Edits to a minibinder against spermidine N(1)-acetyltransferase

The target is bacterial spermidine N(1)-acetyltransferase.

Target sequence: MKTPFIIGEKIYFRAVEMDDANLLLRCNNQPEVRETFFIAFPSNINRQELDIKNLYDRQDYIPFIICEKETDRAVGITAFHRVDLVSRAAVFSIRIADPADWGKGFGGEATRMMLKYGFDQLNLNRIQLVVSTENERGHRAYLKSGFVQEGIMRQAMYHHDRYSDFYLMSILREEYYKHGGLK

Starting binder sequence: MFKAMLDRLYRNAARMTDEELKAADKALVEYARSPDGGDVSYFQLNAARSFILMELMFNEERRRR

Modelled complex:
């Protein structure tokens, strides 16, 4: 097992390593409508390795590889982006690379671990995200995790000769501690 | 041309309206699909599109305050 940073029930988080380039490529091959958009998606293996070398030069970006505890297999990536410790806010993203791994609870557990890390360790007040309105699974999962829909960003991204809408969602510190989210 | 499009985006994004950001996103996608887009890095394209999406998100947040 590589050096874990945060340990959950089914999964653990670790730092991104050069050997993860193929995982990041596989994340790139999934339909955008099903997952939150990742900044670090690769174009090919050589390009992804170069980006990994520069990854930790960013001060506002905190990524983790999601690993299955039982097998040590890397199954996805999660991150905080645009971390602003003065405003106490960050943008959240998560991607489980292969559809065969969806429905195993990895995404939900990883989300809970990131909320705990963000609120408990980073002292954040607000964690926010966007998700395509076509990604019903992702939207439902975020609602279940306690995120609140704040609105719809109409025609936010160009896709297949049309525009797609995105939900804007967030969770506040007080909501997280009070009841683990709202009804 | 693609590199120049990215440089202009990253340099100007903080001052761009939603309409300008969406137009930039569409221009990146259309360039990548064009006959001239053979030099497009898919990673750089996705990174730029993610960046645009985050700028749109922050513009929306400011309007709600």
């Amino acid at each position: 097992m590589k050096t874990p940073f945060i340990i959950g029930e089914k999964i653990y988080f670790r730092a991104v390593e050069m050997d993860d380039a193929n995982l990041l490529l596989r994340c790139n091959n999934q339909p955008e409508v099903r997952e939150t958009f990742f900044i670090a998606f690769p174009s090919n293996i050589n390009r992804q390795e170069l980006d990994i070398k520069n990854l930790y030069d960013r001060q506002d970006y905190i990524p983790f590889i999601i690993c299955e505890k039982e097998t040590d297999r890397a199954v996805g990536i999660t991150a905080f982006h645009r971390v602003d410790l003065v405003s106490r806010a960050a943008v959240f993203s998560i991607r489980i690379a292969d559809p065969a791994d969806w429905g195993k609870g990895f995404g939900g557990e990883a989300t809970r671990m990131m909320l705990k890390y963000g609120f408990d360790q980073l002292n954040l007040n607000r964690i926010q995200l966007v998700v395509s309105t076509e990604n019903e699974r992702g939207h439902r999962a975020y609602l279940k995790s306690g995120f609140v829909q704040e609105g719809i960003m109409r025609q936010a991204m160009y896709h297949h000769d049309r525009y797609s809408d995105f939900y804007l969602m967030s969770i506040l510190r007080e909501e997280y501690y009070k009841h683990g989210g709202l009804k | 041309m693609f590199k120049a499009m990215l440089d202009r985006l990253y340099r100007n994004a903080a001052r761009m309206t939603d309409e300008e950001l969406k137009a930039a996103d569409k221009a990146l996608v259309e360039y990548a699909r064009s006959p001239d887009g053979g030099d497009v890095s898919y990673f750089q394209l996705n990174a730029a599109r993610s960046f645009i999406l985050m700028e749109l998100m922050f513009n929306e947040e400011r309007r709600r305050r």

None of these binders has been made or assayed; all structures and effects on binding are computed predictions.

1. Problem: Binder R49, in helix 3, lies against target F37 and M157 and hydrogen-bonds to the backbone of target Y158. How does R49→L fare? Solution: This mutant is strongly disfavored by the calculation. It cannot be placed reliably on the target, so its contacts are unknown. Leucine is shorter and has no side-chain donor, which suggests that arginine's reach and hydrogen bond matter here.

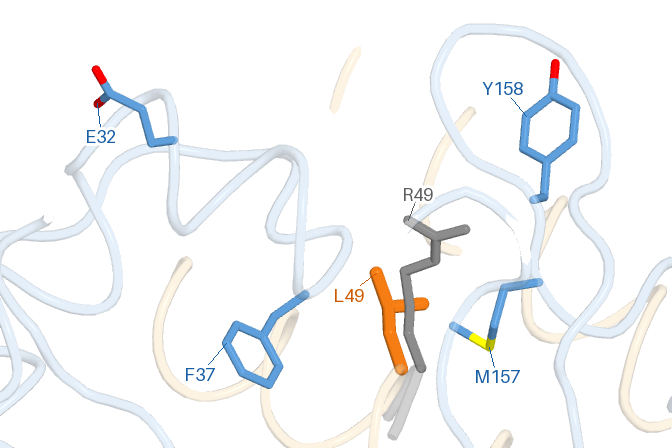
R49→L near target E32, F37, M157 and Y158, with the old side chain gray, the new one orange and target residues blue. The close-ups each come from a single predicted structure, whose polar contacts are dashed; the text counts only contacts that most of the models share.

2. Problem: In helix 2, binder R33 forms a salt bridge with target D161. What follows from the edit R33→E? Solution: The modelled interface improves, and E33 enters the parent sequence, the best design so far and the basis for further edits. The glutamate has no lasting contact with the target. The salt bridge is apparently dispensable, but the contacts do not explain the gain.

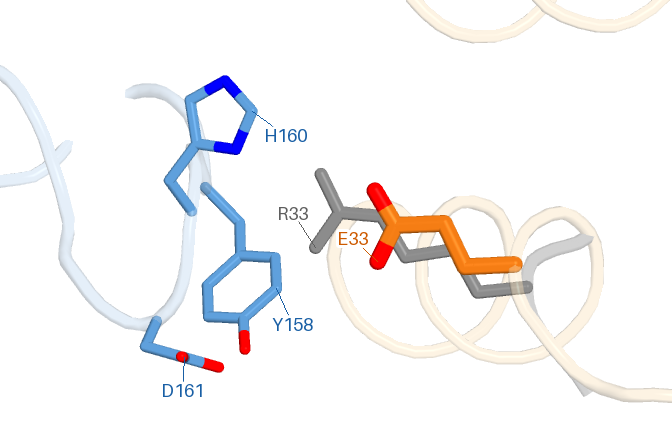
R33→E beside target Y158, H160 and D161.

3. Problem: Binder F58, in helix 3, rests against target R82 and V91. What does F58→I do? Solution: The modelled interface deteriorates sharply, and F58 stays. No dependable bound arrangement emerges. Although both residues are hydrophobic, the smaller, β-branched isoleucine probably cannot cover the same surface as a flat ring, and it may suit the helix less well.

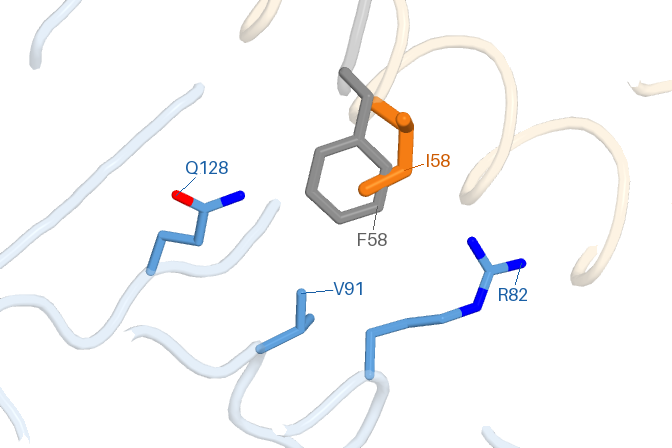
F58→I with target R82, V91 and Q128.

4. Problem: Binder L53, in helix 3, sits among target V130, M157 and F166. How does L53→M compare with the parent sequence? Solution: The calculation disfavors it, so leucine remains. Methionine keeps those partners and adds target F37 and A156. Elsewhere, binder F43 reaches target L24, while binder E60 loses target M153. The compact leucine may fit this hydrophobic patch with less cost in flexibility, even though methionine touches more of it.

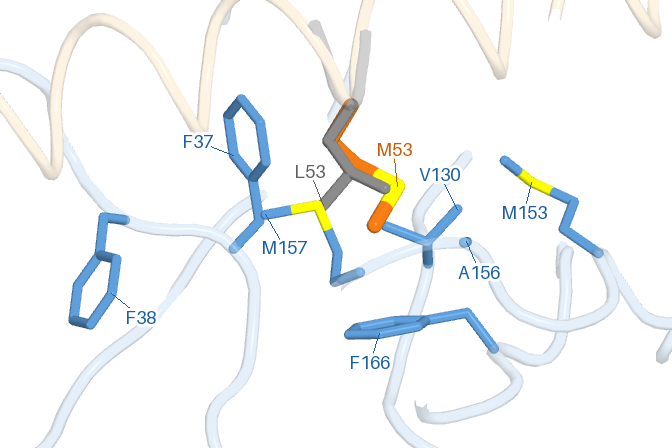
L53→M amid target F37, V130, A156, M157 and F166.

5. Problem: Binder S41 lies in a loop and makes no consistent target contact. What is the effect of S41→M? Solution: The modelled interface deteriorates, and the edit is dropped. Methionine finds no steady partner either. Binder F43 gains target P42, but binder S50 and M54 both lose target I39. A long nonpolar side chain with nowhere to bury itself may unsettle the neighboring fit.

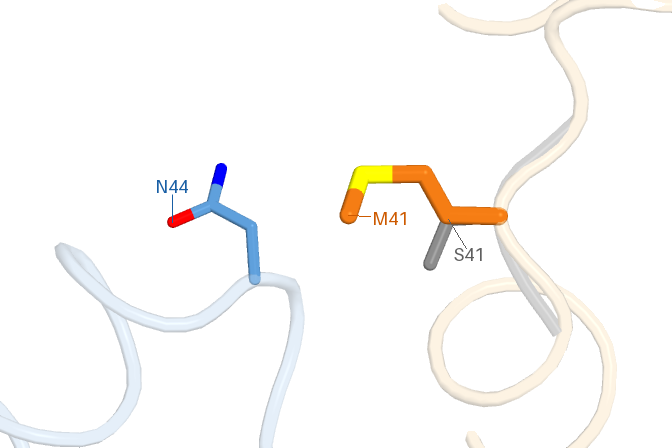
S41→M near target N44, with the old binder superimposed on the new pose.

6. Problem: Binder E60, in helix 3, touches target M153. What happens with E60→P? Solution: The mutant is disfavored by the calculation and set aside. Proline holds no contact with the target. Binder E61 also loses its salt bridge to target R126, and binder R64 its hydrogen bond to the target E150 backbone. Lacking a backbone NH, proline probably distorts the end of the helix and displaces these neighbors.

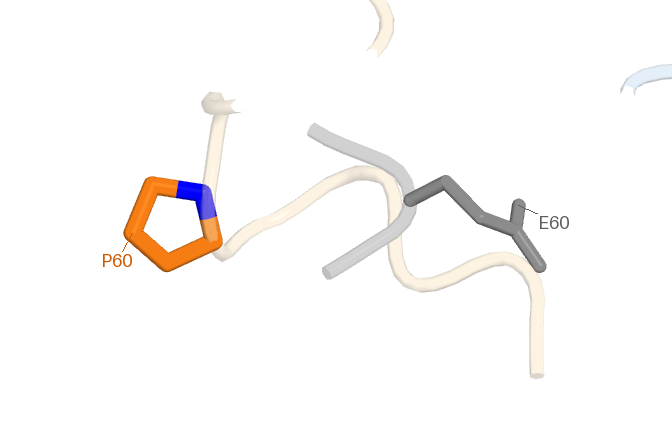
E60→P, with the old binder overlaid on the new pose and no target residue near enough to draw.

7. Problem: Binder Y42, in helix 3, leans on target N28, N29 and R34. How does the interface respond to Y42→S? Solution: The calculation favors this edit, and S42 joins the parent sequence. Serine hydrogen-bonds to target N28, while binder F43 gains target L24 and binder F51 gains target R82. A small polar side chain may suit these asparagines and let the helix settle more closely.

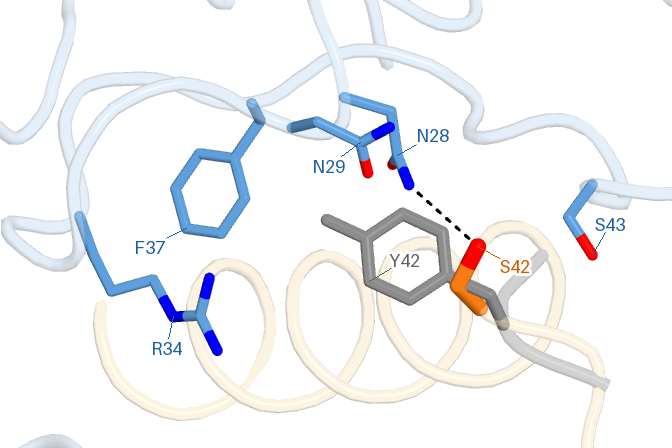
Y42→S with target N28, N29, R34, F37 and S43.

8. Problem: Binder E61, in helix 3, makes a salt bridge with target R126. What comes of E61→S? Solution: The modelled interface deteriorates, so E61 is retained. Serine only grazes target R126, Q128 and L168. Binder M57 picks up target L129, but binder R65 now lies close to the similarly charged target R126. The edit probably trades an attraction for a repulsion.

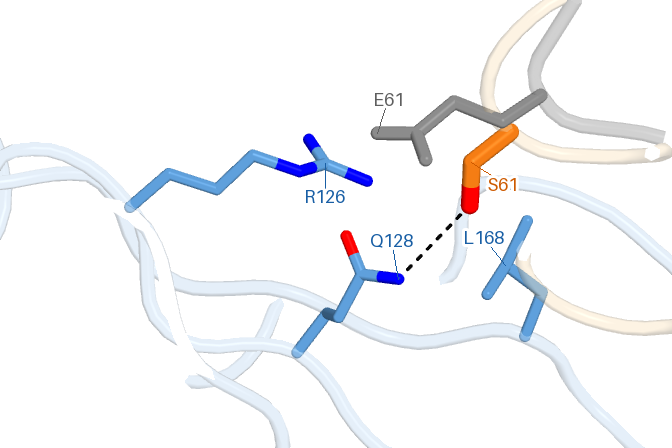
E61→S facing target R126, Q128 and L168.

9. Problem: In the current parent sequence, binder R49 of helix 3 contacts target M157 and hydrogen-bonds to the target Y158 backbone. How does R49→F fare? Solution: It is heavily disfavored by the calculation, and arginine stays. The ring meets target R34, M157 and F166 but cannot make the hydrogen bond. New contacts appear elsewhere, including a salt bridge from binder D25 to target R34, while binder V29, F51 and M57 lose target Y158, R82 and M153, respectively. As with leucine, hydrophobic bulk seems a poor substitute for arginine's polar tip.

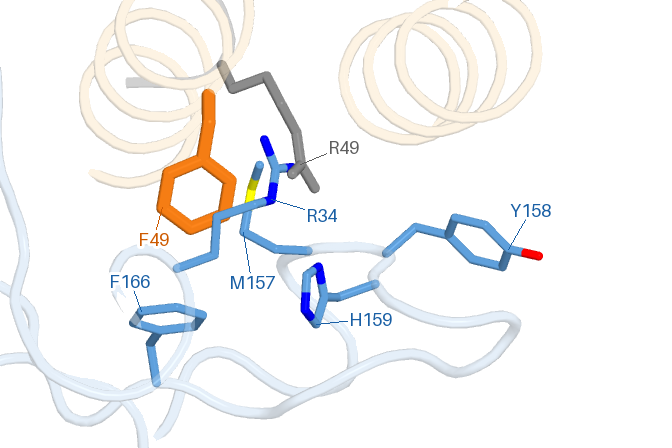
R49→F among target R34, M157, Y158, H159 and F166.

10. Problem: Binder D25, in helix 2, touches target M157 and hydrogen-bonds to the backbone of target Y158. What does D25→E change? Solution: The modelled interface deteriorates, leaving D25 in place. Glutamate keeps both interactions and also lies against target Y158, and binder S42 gains a hydrogen bond to target N29. These contacts do not explain the decline, though a longer side chain may cost more to hold still.

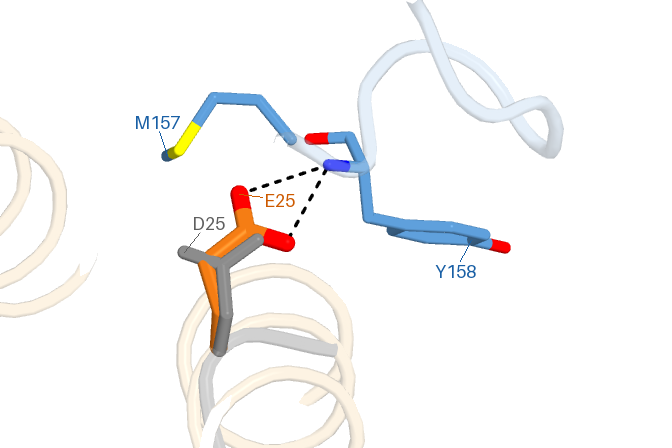
D25→E next to target M157 and Y158.

11. Problem: Binder E60, in helix 3, still rests on target M153. What is the result of E60→Y? Solution: The modelled interface improves, and Y60 is carried forward. Tyrosine spreads over target G151, I152, M153 and L168 and hydrogen-bonds to the I152 backbone. Binder R64 adds packing and a salt bridge with target E150. Unlike proline, tyrosine is compatible with the helix, and its ring probably suits this largely nonpolar patch better than a carboxylate does.

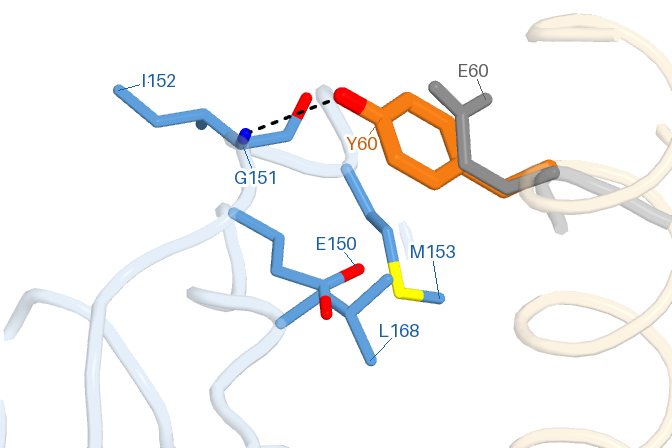
E60→Y with target E150, G151, I152, M153 and L168.

12. Problem: Binder K22, in helix 2, lies along target Q155 and hydrogen-bonds to the backbones of target R154 and Q155. How does K22→L compare? Solution: The calculation disfavors the mutant, and lysine is kept. Leucine touches target A156 instead. Binder M54 gains target F38, but binder Y10 and F51 lose target S43, and binder S50 loses target I39. The backbone carbonyls of this target loop probably prefer a donor such as lysine's amino group.

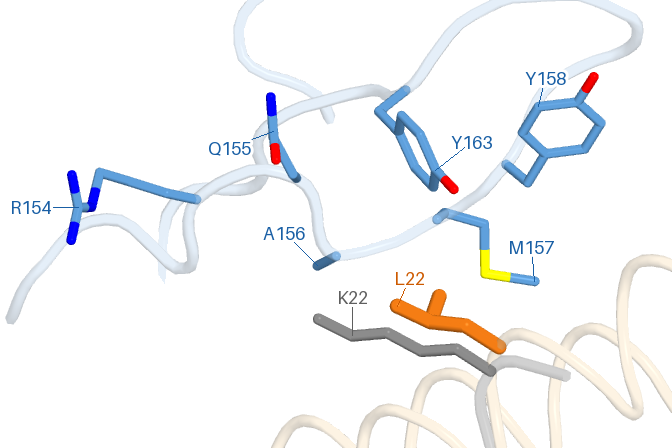
K22→L near target R154, Q155, A156, M157, Y158 and Y163.

13. Problem: Binder R64, in helix 3, engages target E150 through packing, a salt bridge and a hydrogen bond to its backbone. What follows from R64→F? Solution: The modelled interface is rated about the same, and the parent sequence keeps R64. Phenylalanine makes no persistent target contact. The arginine's interactions may contribute little because helix ends tend to be mobile and exposed to water.

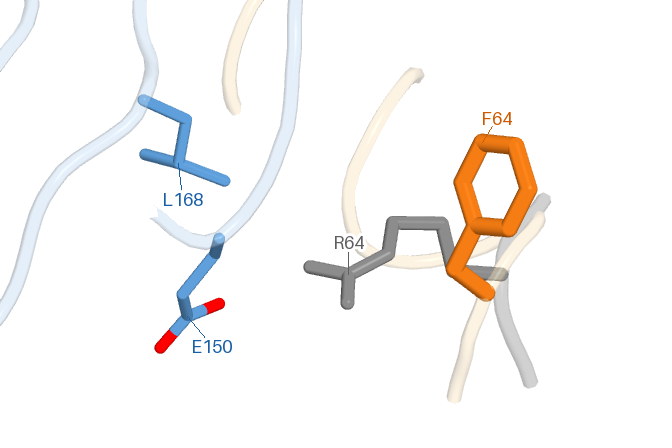
R64→F beside target E150 and L168.

14. Problem: Binder loop residue S41 has no steady partner on the target. What happens with S41→N? Solution: This mutant is favored by the calculation and becomes the parent sequence. Asparagine rests against target Q48 and hydrogen-bonds to its backbone. Binder N46 gains a hydrogen bond to the target F41 backbone, and binder A47 meets that same residue, although binder Y10 loses its hydrogen bond to target S43. The short amide appears to anchor the loop in a way that neither serine nor methionine does.

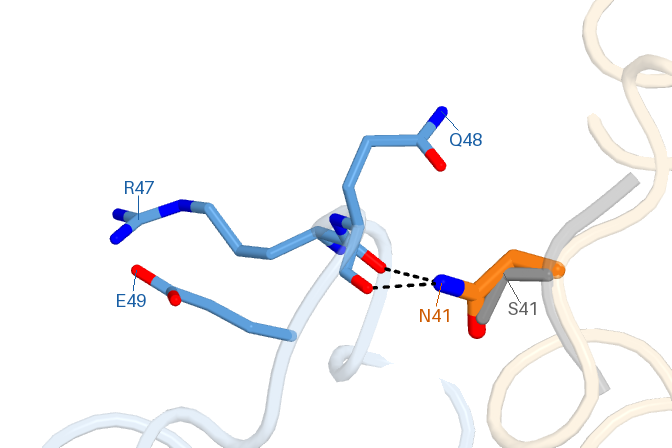
S41→N alongside target R47, Q48 and E49.

15. Problem: Binder S50, in helix 3, contacts target F37. What is the effect of S50→Y? Solution: The modelled interface deteriorates, and serine remains. Tyrosine reaches target H81 instead. Binder F43 gains target N28 but loses target L50, binder Y10 leaves target S43, and binder N41 loses its hydrogen bond to target Q48. The large ring may wedge this part of the binder out of position.

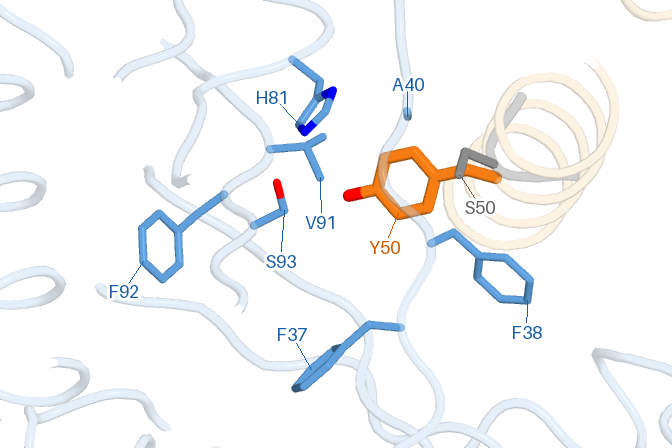
S50→Y among target F37, F38, A40, H81 and V91.

The best design overall carries R33→E, S41→N, Y42→S and E60→Y. The calculation strongly favors it over the starting binder, and its interface is predicted with confidence.

Final binder sequence: MFKAMLDRLYRNAARMTDEELKAADKALVEYAESPDGGDVNSFQLNAARSFILMELMFNYERRRR

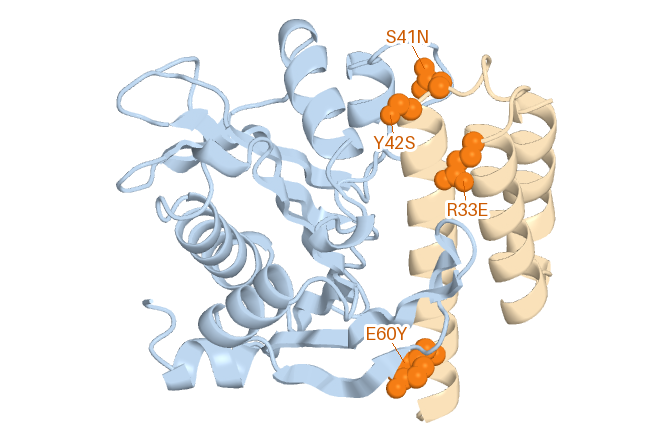
The whole final complex, with the target pale blue, the binder pale orange and side chains that differ from the start as orange spheres.

Against this target, the predictions favor a binder whose helix 3 presents a hydrophobic face bordered by polar anchors. Binder L53, M54 and M57 cover a surface that includes target F37, V91, V130, M153 and F166. The most sensitive binder positions among those tried are 49, where arginine reaches the target Y158 backbone, and 58, where an aromatic ring lies against target R82. Tyrosine is favored at binder position 60, over target G151 to M153, as is an acid at 61, opposite target R126.

On helix 2, the predictions favor binder K22 and D25, which both hydrogen-bond to the target backbone. Glutamate is preferred to arginine at binder position 33, for reasons the contacts leave open. Around the start of helix 3, small polar residues do best, with binder N41 meeting target Q48 and serine preferred to tyrosine at 42.

The calculations argue against hydrophobic replacements for binder K22 or R49, isoleucine at 58, proline at 60, methionine at 41, a bulky ring at 50 and loss of the charge at 61. Even the conservative edits D25→E and L53→M are disfavored despite added contacts, so touching more of the target does not by itself mean stronger predicted binding.